Antibody variants against an exosome protein

The target is an exosome protein from a Thermoplasmatota archaeon, possibly a single domain of it.

Target sequence: MVTFHYIEFKTYCHATENLDKVKKAIENLVGQELEMEVSDAEGYYGNPIKILEGKISRNREMDAFFDRLPREIIKRLLDDLERRIDERCNFFFRIDKGKAYDEEFSLTRGDYSIRVRARVESYPSRKETAVEKMEEYLPFGKESA

Starting antibody Fv, numbered sequentially along each chain: VH: QVQLQESGPGLVAPSQSLSITCTVSGFSIDDYYMNWVRQPPGKGLEWLGMIRFIGRQFYNSALKSRLSISKDNSKSQVFLKMNSLHTDDTARYYCARDYRRRFPYWGQGTTVTVSS VL: DIVLTQSPASLSASVGETVTITCRASGNIHKYLAWYQQKQGKSPQLLVYYANKLADGVPSRFSGSGSGTQYSLKINSLQPDDFGSYYCQHRSGSSATFGGGTKLEIK

Modelled complex:
């Protein structure tokens, strides 16, 4: 069964940050080494930043990613699921970047974050269907009765 | 043993507020969605609202302005409050445990009569 | 918001007969439909979920079917204990609704 087309990870490396540490934070979250695209950009104040982007698309890797997430994150995702899935069936959330470097994963709304975007495969391709699929897929939502 | 038990005021005057407590045992309300459902005498079931794992709430749109659901995980209790009561709010009120979009466990219900 | 239209509203039948109750949804609910039995003075009891799956301890003479917007509950070989009211139910991610109910009475 195919749940996602892919999962993308994106974060920023500001001029004052160490690029290798930022890469480590993403790889800690993903649970494996990850080939990342690095590009240059400007921040809000014109300051230089780097954009790091990575992607996993193998079913086994994508399933392992969600299976590793702490139970408390899964509960929070399920609580807000309708707000985290858009009309294009993208499921997204943000993980604290600093904590991820220390192998501690927590949800955040802040900009110092790793952005996760999972493209949900749903039929029909509608938000409501994707929400239902994610409720069945996420480990806590599939609890035994 | 999973158990749910509603307790409420019995008789309430119109325009007042209703408060009902659902006390549970045999499970953690951190791990399930909890729902409120009512049934007027001789009529069908009407869903009132739910509260999710960490506390997000959803309500019957027709009643939303008058309803509030909360819970206290440490006391294993879920609460229903309804404001501005009318005689049409006379019903048996149930709490139910939600599992993957169905309600396998219900309390026995508590009857609330709204009468002047 | 999904509306469930249940029919018939009432039904008389004899022990041993087979009956069918229907539930129509105002939009596609993707088999997220449950059936409940409620005996007079008692709480509802789950019979069927996900359109066609029997809850634990429910006799196999009960069966559910349907997809999309059309669903039904079939009771084969009615027993005396089967008389009461039946409700269909859909719970979406953010709401729930019940059908209007079907009262099944002994003839």
């Amino acid at each position: 069964m195919v749940t996602f087309h892919y999962i993308e990870f994106k974060t920023y490396c500001h001029a004052t940050e160490n690029l290798d540490k930022v890469k480590k934070a993403i790889e800690n979250l993903v649970g494996q080494e990850l080939e990342m695209e690095v590009s240059d950009a400007e921040g809000y104040y014109g300051n230089p930043i780097k954009i790091l982007e990575g992607k996993i698309s193998r079913n086994r890797e994508m399933d392992a990613f969600f299976d590793r997430l702490p139970r408390e994150i899964i509960k929070r995702l399920l609580d807000d699921l309708e707000r985290r899935i858009d009309e294009r069936c993208n499921f997204f959330f943000r993980i604290d970047k600093g904590k991820a470097y220390d192998e501690e994963f927590s949800l955040t709304r802040g900009d110092y974050s790793i952005r996760v975007r999972a493209r949900v495969e749903s039929y029909p391709s509608r938000k409501e269907t994707a929400v239902e699929k994610m409720e069945e897929y996420l480990p806590f939502g599939k609890e035994s009765a | 043993q999973v158990q749910l038990q509603e307790s409420g005021p019995g008789l309430v005057a119109p325009s007042q507020s209703l408060s009902i407590t659902c006390t549970v045992s045999g499970f953690s309300i951190d791990d399930y969605y909890m729902n409120w459902v009512r049934q007027p005498p001789g009529k069908g079931l009407e869903w009132l609202g739910m509260i999710r794992f960490i506390g997000r709430q959803f309500y019957n749109s027709a009643l939303k302005s008058r309803l509030s659901i909360s819970k206290d995980n440490s006391k294993s209790q879920v609460f229903l409050k309804m404001n501005s009561l009318h005689t049409d709010d006379t019903a048996r009120y149930y709490c139910a445990r939600d599992y993957r979009r169905r309600f396998p466990y219900w309390g026995q219900g508590t009857t609330v009569t709204v009468s002047s | 918001d999904i509306v469930l239209t249940q029919s018939p509203a009432s039904l008389s039948a004899s022990v041993g007969e087979t009956v069918t109750i229907t539930c129509r949804a105002s939009g596609n609910i993707h088999k997220y439909l449950a059936w409940y039995q409620q005996k007079q003075g008692k709480s509802p009891q789950l019979l069927v979920y996900y359109a066609n799956k029997l809850a634990d301890g429910v006799p196999s003479r009960f069966s559910g079917s349907g997809s999309g917007t059309q669903y039904s509950l079939k009771i084969n070989s009615l027993q005396p204990d089967d008389f009461g009211s039946y409700y269909c139910q859909h719970r979406s991610g953010s709401s729930a609704t019940f059908g209007g109910g079907t009262k099944l009475e002994i003839k």

All structures and binding outcomes here come from computational prediction rather than measurement.

1. Heavy-chain F53K + light-chain G93L is compared with the starting design, our first reference. F53 packs against target K75, L78 and F140, and its backbone hydrogen-bonds to target D79; G93 only grazes target E135. The result is a large predicted loss, with no reliable binding pose. Lysine probably suits this largely nonpolar patch poorly, although the leucine may share the blame.

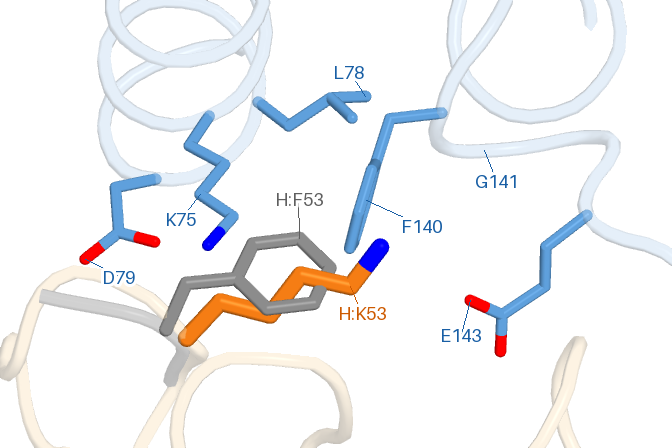
Heavy-chain F53K overlaid on the reference pose near target K75, L78 and F140, with the old side chain gray, the new one orange and target residues blue. In every panel, a dashed line is a polar contact in that particular model; only those that persist from model to model count as bonds in the text.

2. Heavy-chain R52L replaces an arginine that forms a salt bridge with target E82, packs against target D79 and hydrogen-bonds to the backbone of L78 and D79. Predicted binding is reduced, and the pose becomes uncertain. Leucine cannot supply those polar contacts, which this reference seems to need.

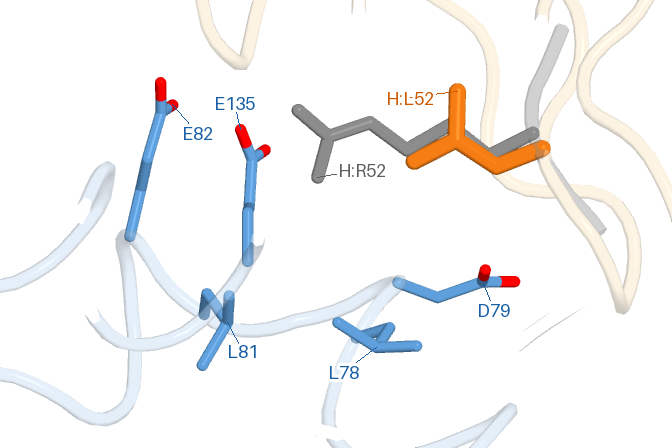
Heavy-chain R52L near target L78, D79 and E82.

3. Next is heavy-chain D31W + light-chain S94R. D31 pairs with target R71 and K75 and rests against target F140, while S94 just brushes target E82. The predicted effect is negative, and no dependable pose emerges. Losing the acid beside a basic patch is a plausible cause, but the mutations are not separated.

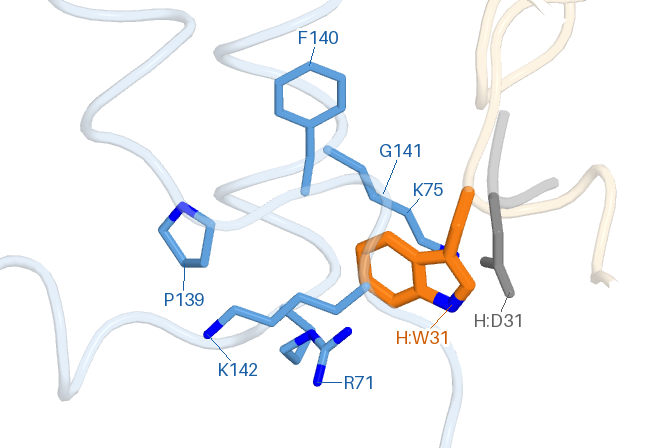
Heavy-chain D31W near target R71, K75 and F140.

4. Heavy-chain R52F + Y99N changes the partner of target E82 and a tyrosine that lies against target E143 and hydrogen-bonds to its backbone. The variant is predicted to be deleterious. Its pose is unresolved, and either the lost charge or the lost aromatic surface could be responsible.

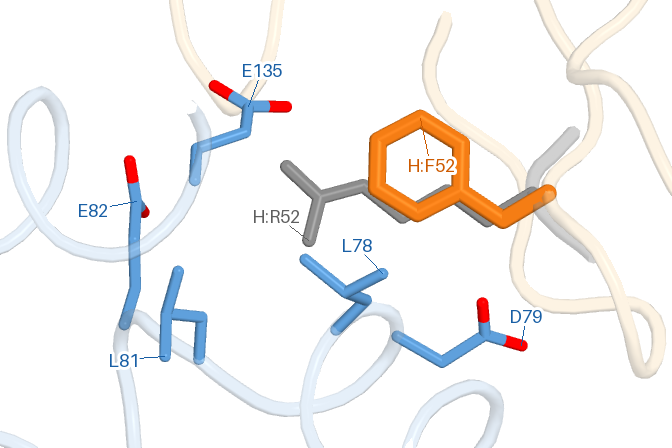
Heavy-chain R52F near target L78, D79 and E82.

5. Heavy-chain R52K substitutes another positive residue for the arginine contacting target L78, D79 and E82. Predicted binding is reduced, with no trustworthy pose. Charge alone appears insufficient here: arginine's longer reach and broad guanidinium group may let it engage an acid and nearby backbone together.

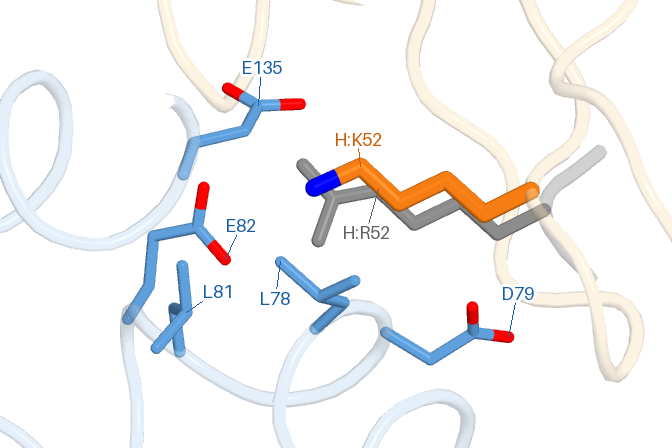
Heavy-chain R52K near target L78, D79 and E82.

6. Heavy-chain D31F puts an aromatic ring in place of the aspartate that meets target R71, K75 and F140. This gives a predicted loss and an uncertain pose. As a single mutation, it suggests that possible packing against F140 cannot make up for the salt bridges.

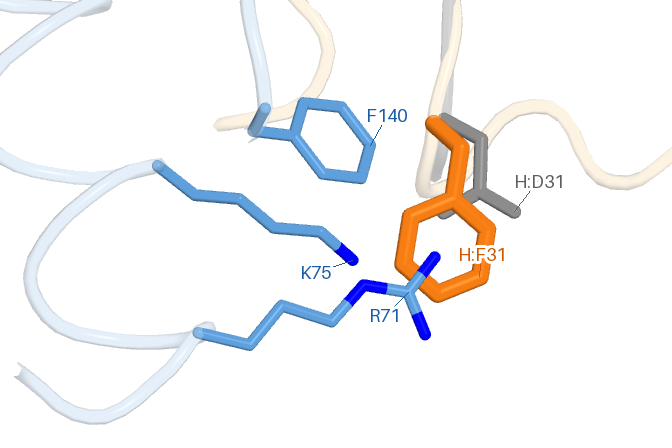
Heavy-chain D31F overlaid on the reference pose near target R71, K75 and F140.

7. Heavy-chain G55E + R56L alters neighbours whose backbones hydrogen-bond to target D79. R56 also pairs with target D80 and lies against the like-charged target R83. The predicted effect is negative, and the antibody has no reliable placement. Glutamate may be repelled by D79 or strain a turn that prefers glycine, and leucine gives up the D80 pairing.

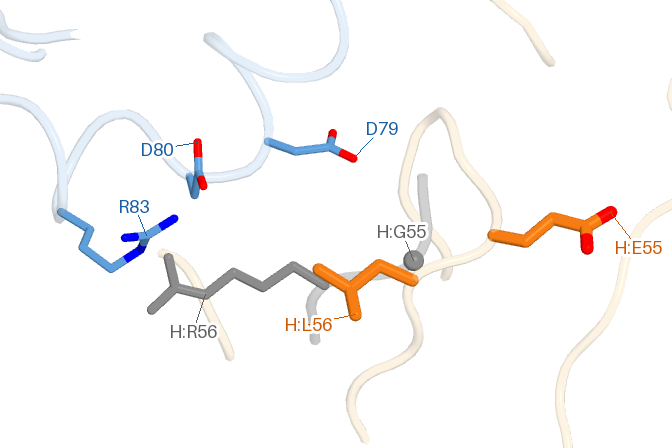
Heavy-chain G55E + R56L near target D79, D80 and R83.

8. In heavy-chain R56N + light-chain G93R, the old arginine contacts target D79, D80 and R83, and the old glycine hardly reaches target E135. Predicted binding is greatly improved, and this variant becomes the reference. The pose shifts, leaving N56 without a stable contact. R93 forms salt bridges with target E82 and E135, packs against L81, E82 and V131, and hydrogen-bonds to the L78 backbone. Heavy-chain Y33, R97 and Y99 gain contacts with target D79, E143 and G141, respectively. Arginine seems well matched to a nonpolar patch flanked by acids, but relief of repulsion from target R83 may also contribute.

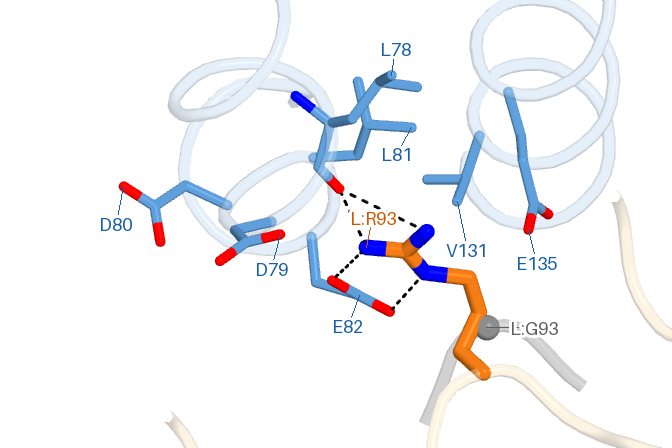
Light-chain G93R near target L78, L81, E82, V131 and E135.

9. Heavy-chain I29L + R52L combines a position with no stable target contact and the arginine that still engages target D79 and E82. The modelled interface improves, and both mutations enter the reference. L29 stays out of contact, while L52 packs against D79. Heavy-chain Y33 switches from target D79 to E135, and heavy-chain I54 and G55 gain contacts with target K75 and D79, respectively. R52L was unfavorable in variant 2, so context matters: light-chain R93 now pairs with E82 and may make R52 dispensable. A contribution from I29L cannot be excluded.

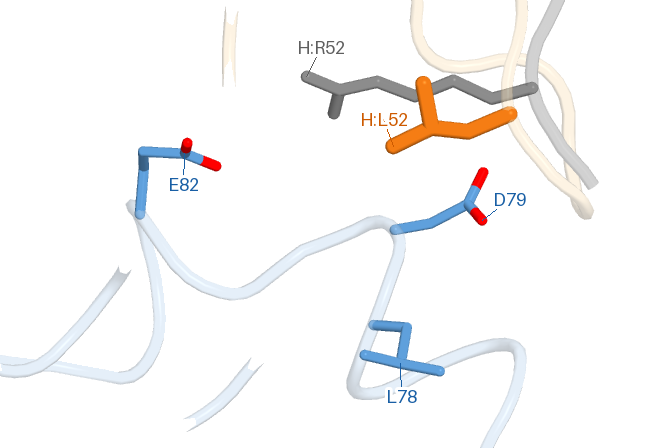
Heavy-chain R52L near target L78, D79 and E82.

10. Light-chain R91Y replaces an arginine that forms a salt bridge with target E135. The modelled interface deteriorates sharply. Y91 finds no lasting partner. Heavy-chain I54 loses target K75, and heavy-chain N56 trades a backbone hydrogen bond to target D79 for a bond to D80. The R91 charge pair probably helps hold the wider interface in place.

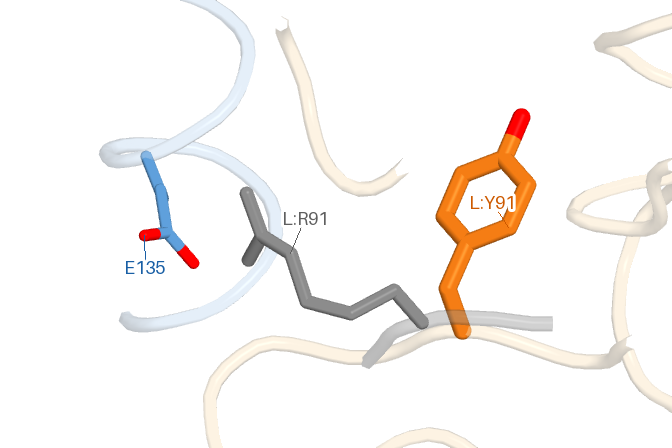
Light-chain R91Y near target E135.

11. Heavy-chain F58Y adds a hydroxyl to a ring in marginal contact with target E82. The mutation is predicted to be deleterious. Y58 does hydrogen-bond to E82, and heavy-chain Y32 gains a bond to the target K142 backbone, but heavy-chain Y99 loses its bond to target G141. These contacts do not clearly explain the result; an added hydrogen bond need not be a net benefit.

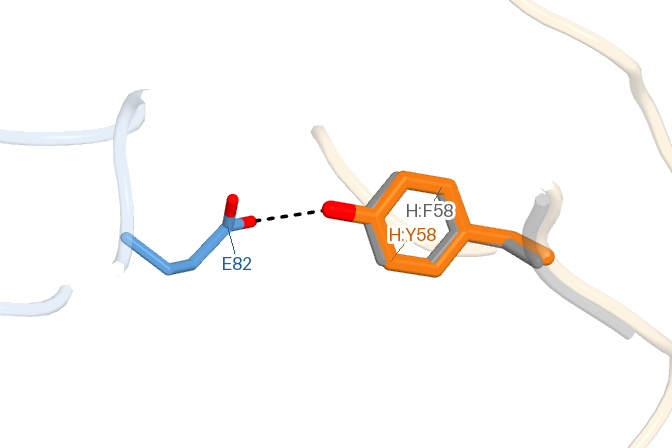
Heavy-chain F58Y near target E82.

12. Heavy-chain R101T changes a residue that pairs with target E132 and E135 and hydrogen-bonds to the E132 backbone. The outcome is a predicted loss. T101 packs against target K142 instead, and heavy-chain I54, Y99 and R100 lose contacts with target K75, G141 and E136, respectively. A short, neutral side chain seems a poor match for this acidic helix.

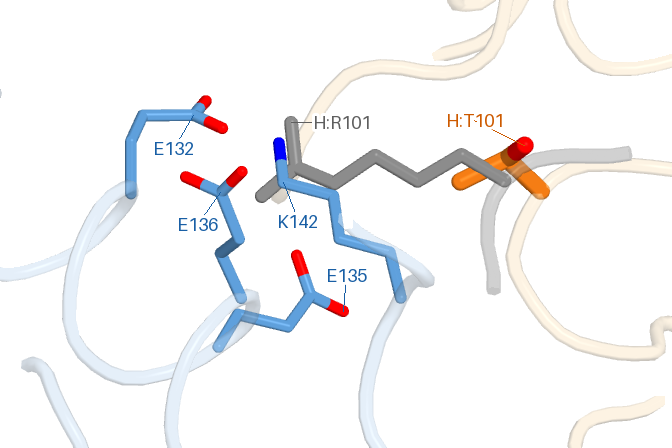
Heavy-chain R101T near target E132, E135 and K142.

13. Consider heavy-chain I54S + Y105P. I54 packs against target K75, R76 and D79 and hydrogen-bonds to D79 through its backbone; Y105 lightly touches target E143 and A145. The predicted effect is strongly negative. S54 adds a hydrogen bond to D79 but gives up the packing, P105 makes no stable contact, and heavy-chain L52, G55 and N56 lose interactions with D79. Reduced nonpolar contact and proline's backbone restriction could both contribute.

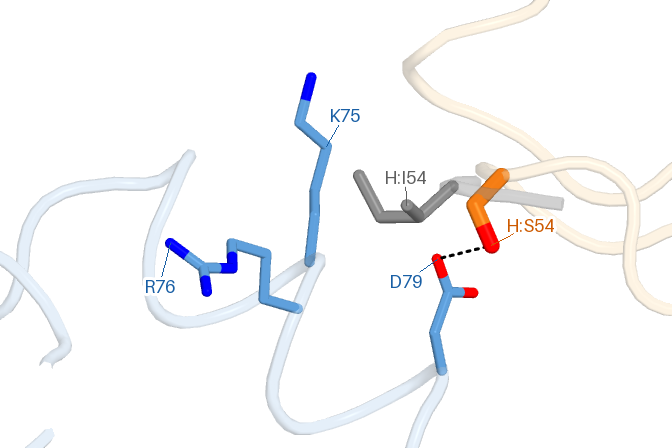
Heavy-chain I54S near target K75, R76 and D79.

14. Heavy-chain L52Q + R102K changes the leucine resting on target D79 and an arginine paired with target E143. Predicted binding is much reduced. Both contacts survive, but heavy-chain Y33 moves from target E135 back to D79, and heavy-chain I54 and G55 lose the contacts gained in variant 9. This rearrangement may underlie the loss, though it cannot be assigned to either mutation.

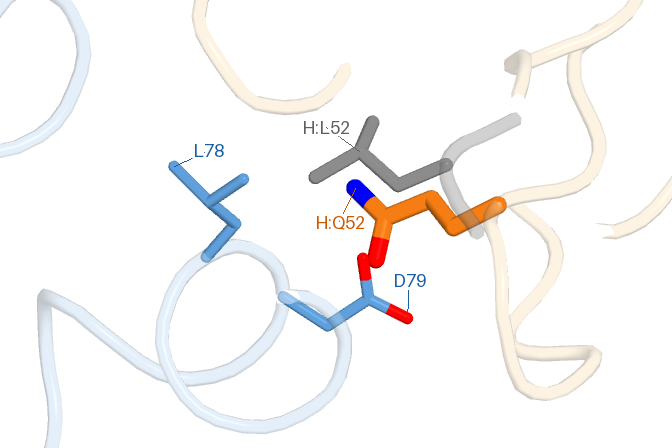
Heavy-chain L52Q near target L78 and D79.

15. Heavy-chain N56M + light-chain R93N comes next. In the current reference, N56 packs against and hydrogen-bonds to target D79. R93 pairs with target E82 and E135, packs against L81 and V131, and hydrogen-bonds to L78, D79 and E132. A large predicted loss follows, with no credible pose. Asparagine lacks arginine's reach and charge, a likely cause, although methionine may also disturb the loop at D79.

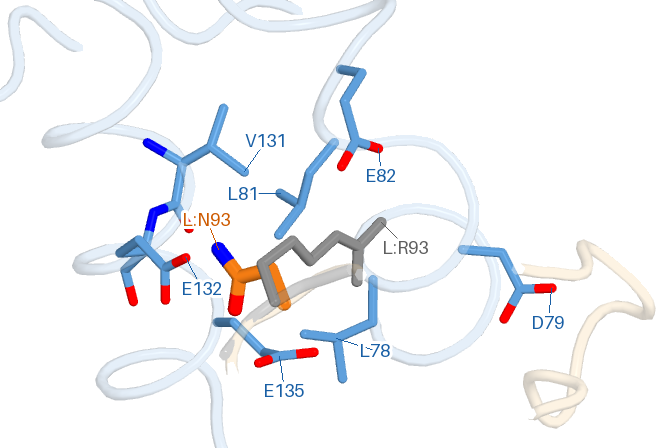
Light-chain R93N overlaid on the reference pose near target L81, E82, V131 and E135.

16. Heavy-chain I54S + light-chain R93Y replaces the isoleucine lying on target K75, R76 and D79 and the arginine bridging target E82 and E135. The modelled interface deteriorates. Y93 packs broadly and hydrogen-bonds to the target backbone, but forms no salt bridges. S54 keeps only its backbone bond to D79, and heavy-chain G55 and N56 lose theirs. They did so in variant 13 too, which suggests that I54 supports this loop, though I54S is never tested alone.

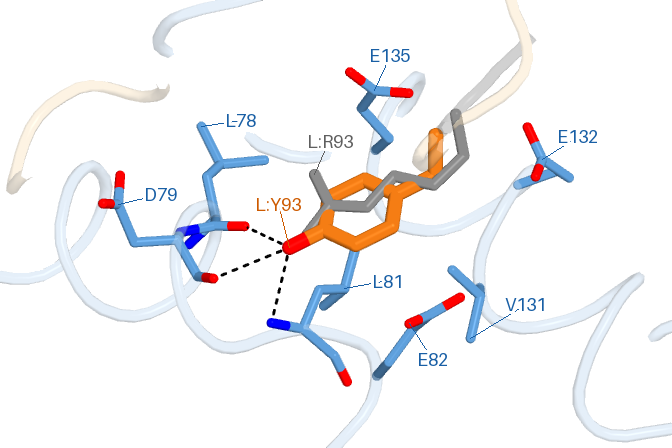
Light-chain R93Y near target L78, L81, E82, V131 and E135.

17. Light-chain K53T changes a CDR-L2 residue with no stable target contact. Predicted binding is improved, and the variant becomes the reference. T53 also stays clear of the target, while heavy-chain R97 gains a hydrogen bond to the target S144 backbone. The effect is presumably indirect, and the contacts do not reveal how it arises.

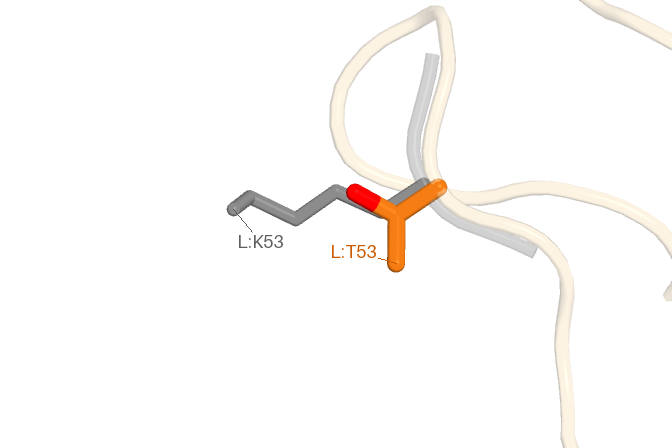
Light-chain K53T, with no target residue close enough to be drawn.

The best design overall is variant 17, which carries heavy-chain I29L + R52L + R56N and light-chain K53T + G93R. It has a confidently modelled interface and a large predicted gain over the start.

Final sequence: VH: QVQLQESGPGLVAPSQSLSITCTVSGFSLDDYYMNWVRQPPGKGLEWLGMILFIGNQFYNSALKSRLSISKDNSKSQVFLKMNSLHTDDTARYYCARDYRRRFPYWGQGTTVTVSS VL: DIVLTQSPASLSASVGETVTITCRASGNIHKYLAWYQQKQGKSPQLLVYYANTLADGVPSRFSGSGSGTQYSLKINSLQPDDFGSYYCQHRSRSSATFGGGTKLEIK

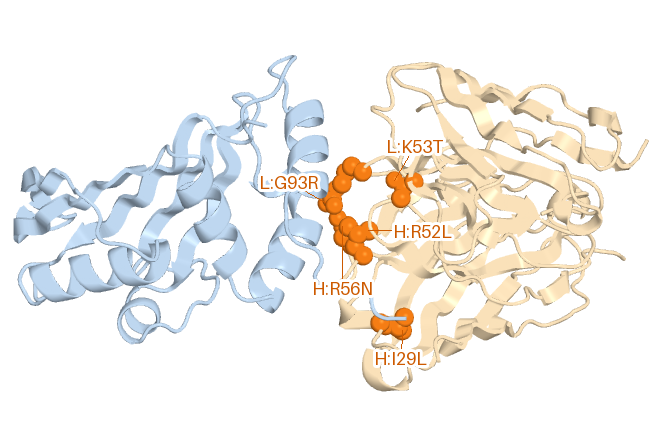
The final complex, with the target pale blue, the antibody pale orange and the side chains that differ from the start as orange spheres.

The predictions favor arginines facing the target's acidic patch: light-chain R91 at E135, heavy-chain R101 at E132 and E135, and light-chain R93 reaching E82 and E135 across L81 and V131. The basic target residues R71 and K75 call for the opposite charge, supplied by heavy-chain D31.

Along target K75 to D79, the predictions favor aromatic and aliphatic packing from heavy-chain F53 and I54, with the backbone of heavy-chain residues 53 to 56 hydrogen-bonding to D79. Heavy-chain position 52 prefers arginine in the starting design, but accepts leucine in a background that includes light-chain R93. The target's tail, F140 to A145, is held by heavy-chain Y32, Y33, Y99 and Y105, with heavy-chain R97 pairing with E143.

The predictions argue against neutralizing heavy-chain D31, heavy-chain R101 or light-chain R91, and against adding a hydroxyl at heavy-chain F58. Less certainly, because the mutations came in pairs, they disfavor replacing light-chain R93 or making heavy-chain positions 53 and 54 polar.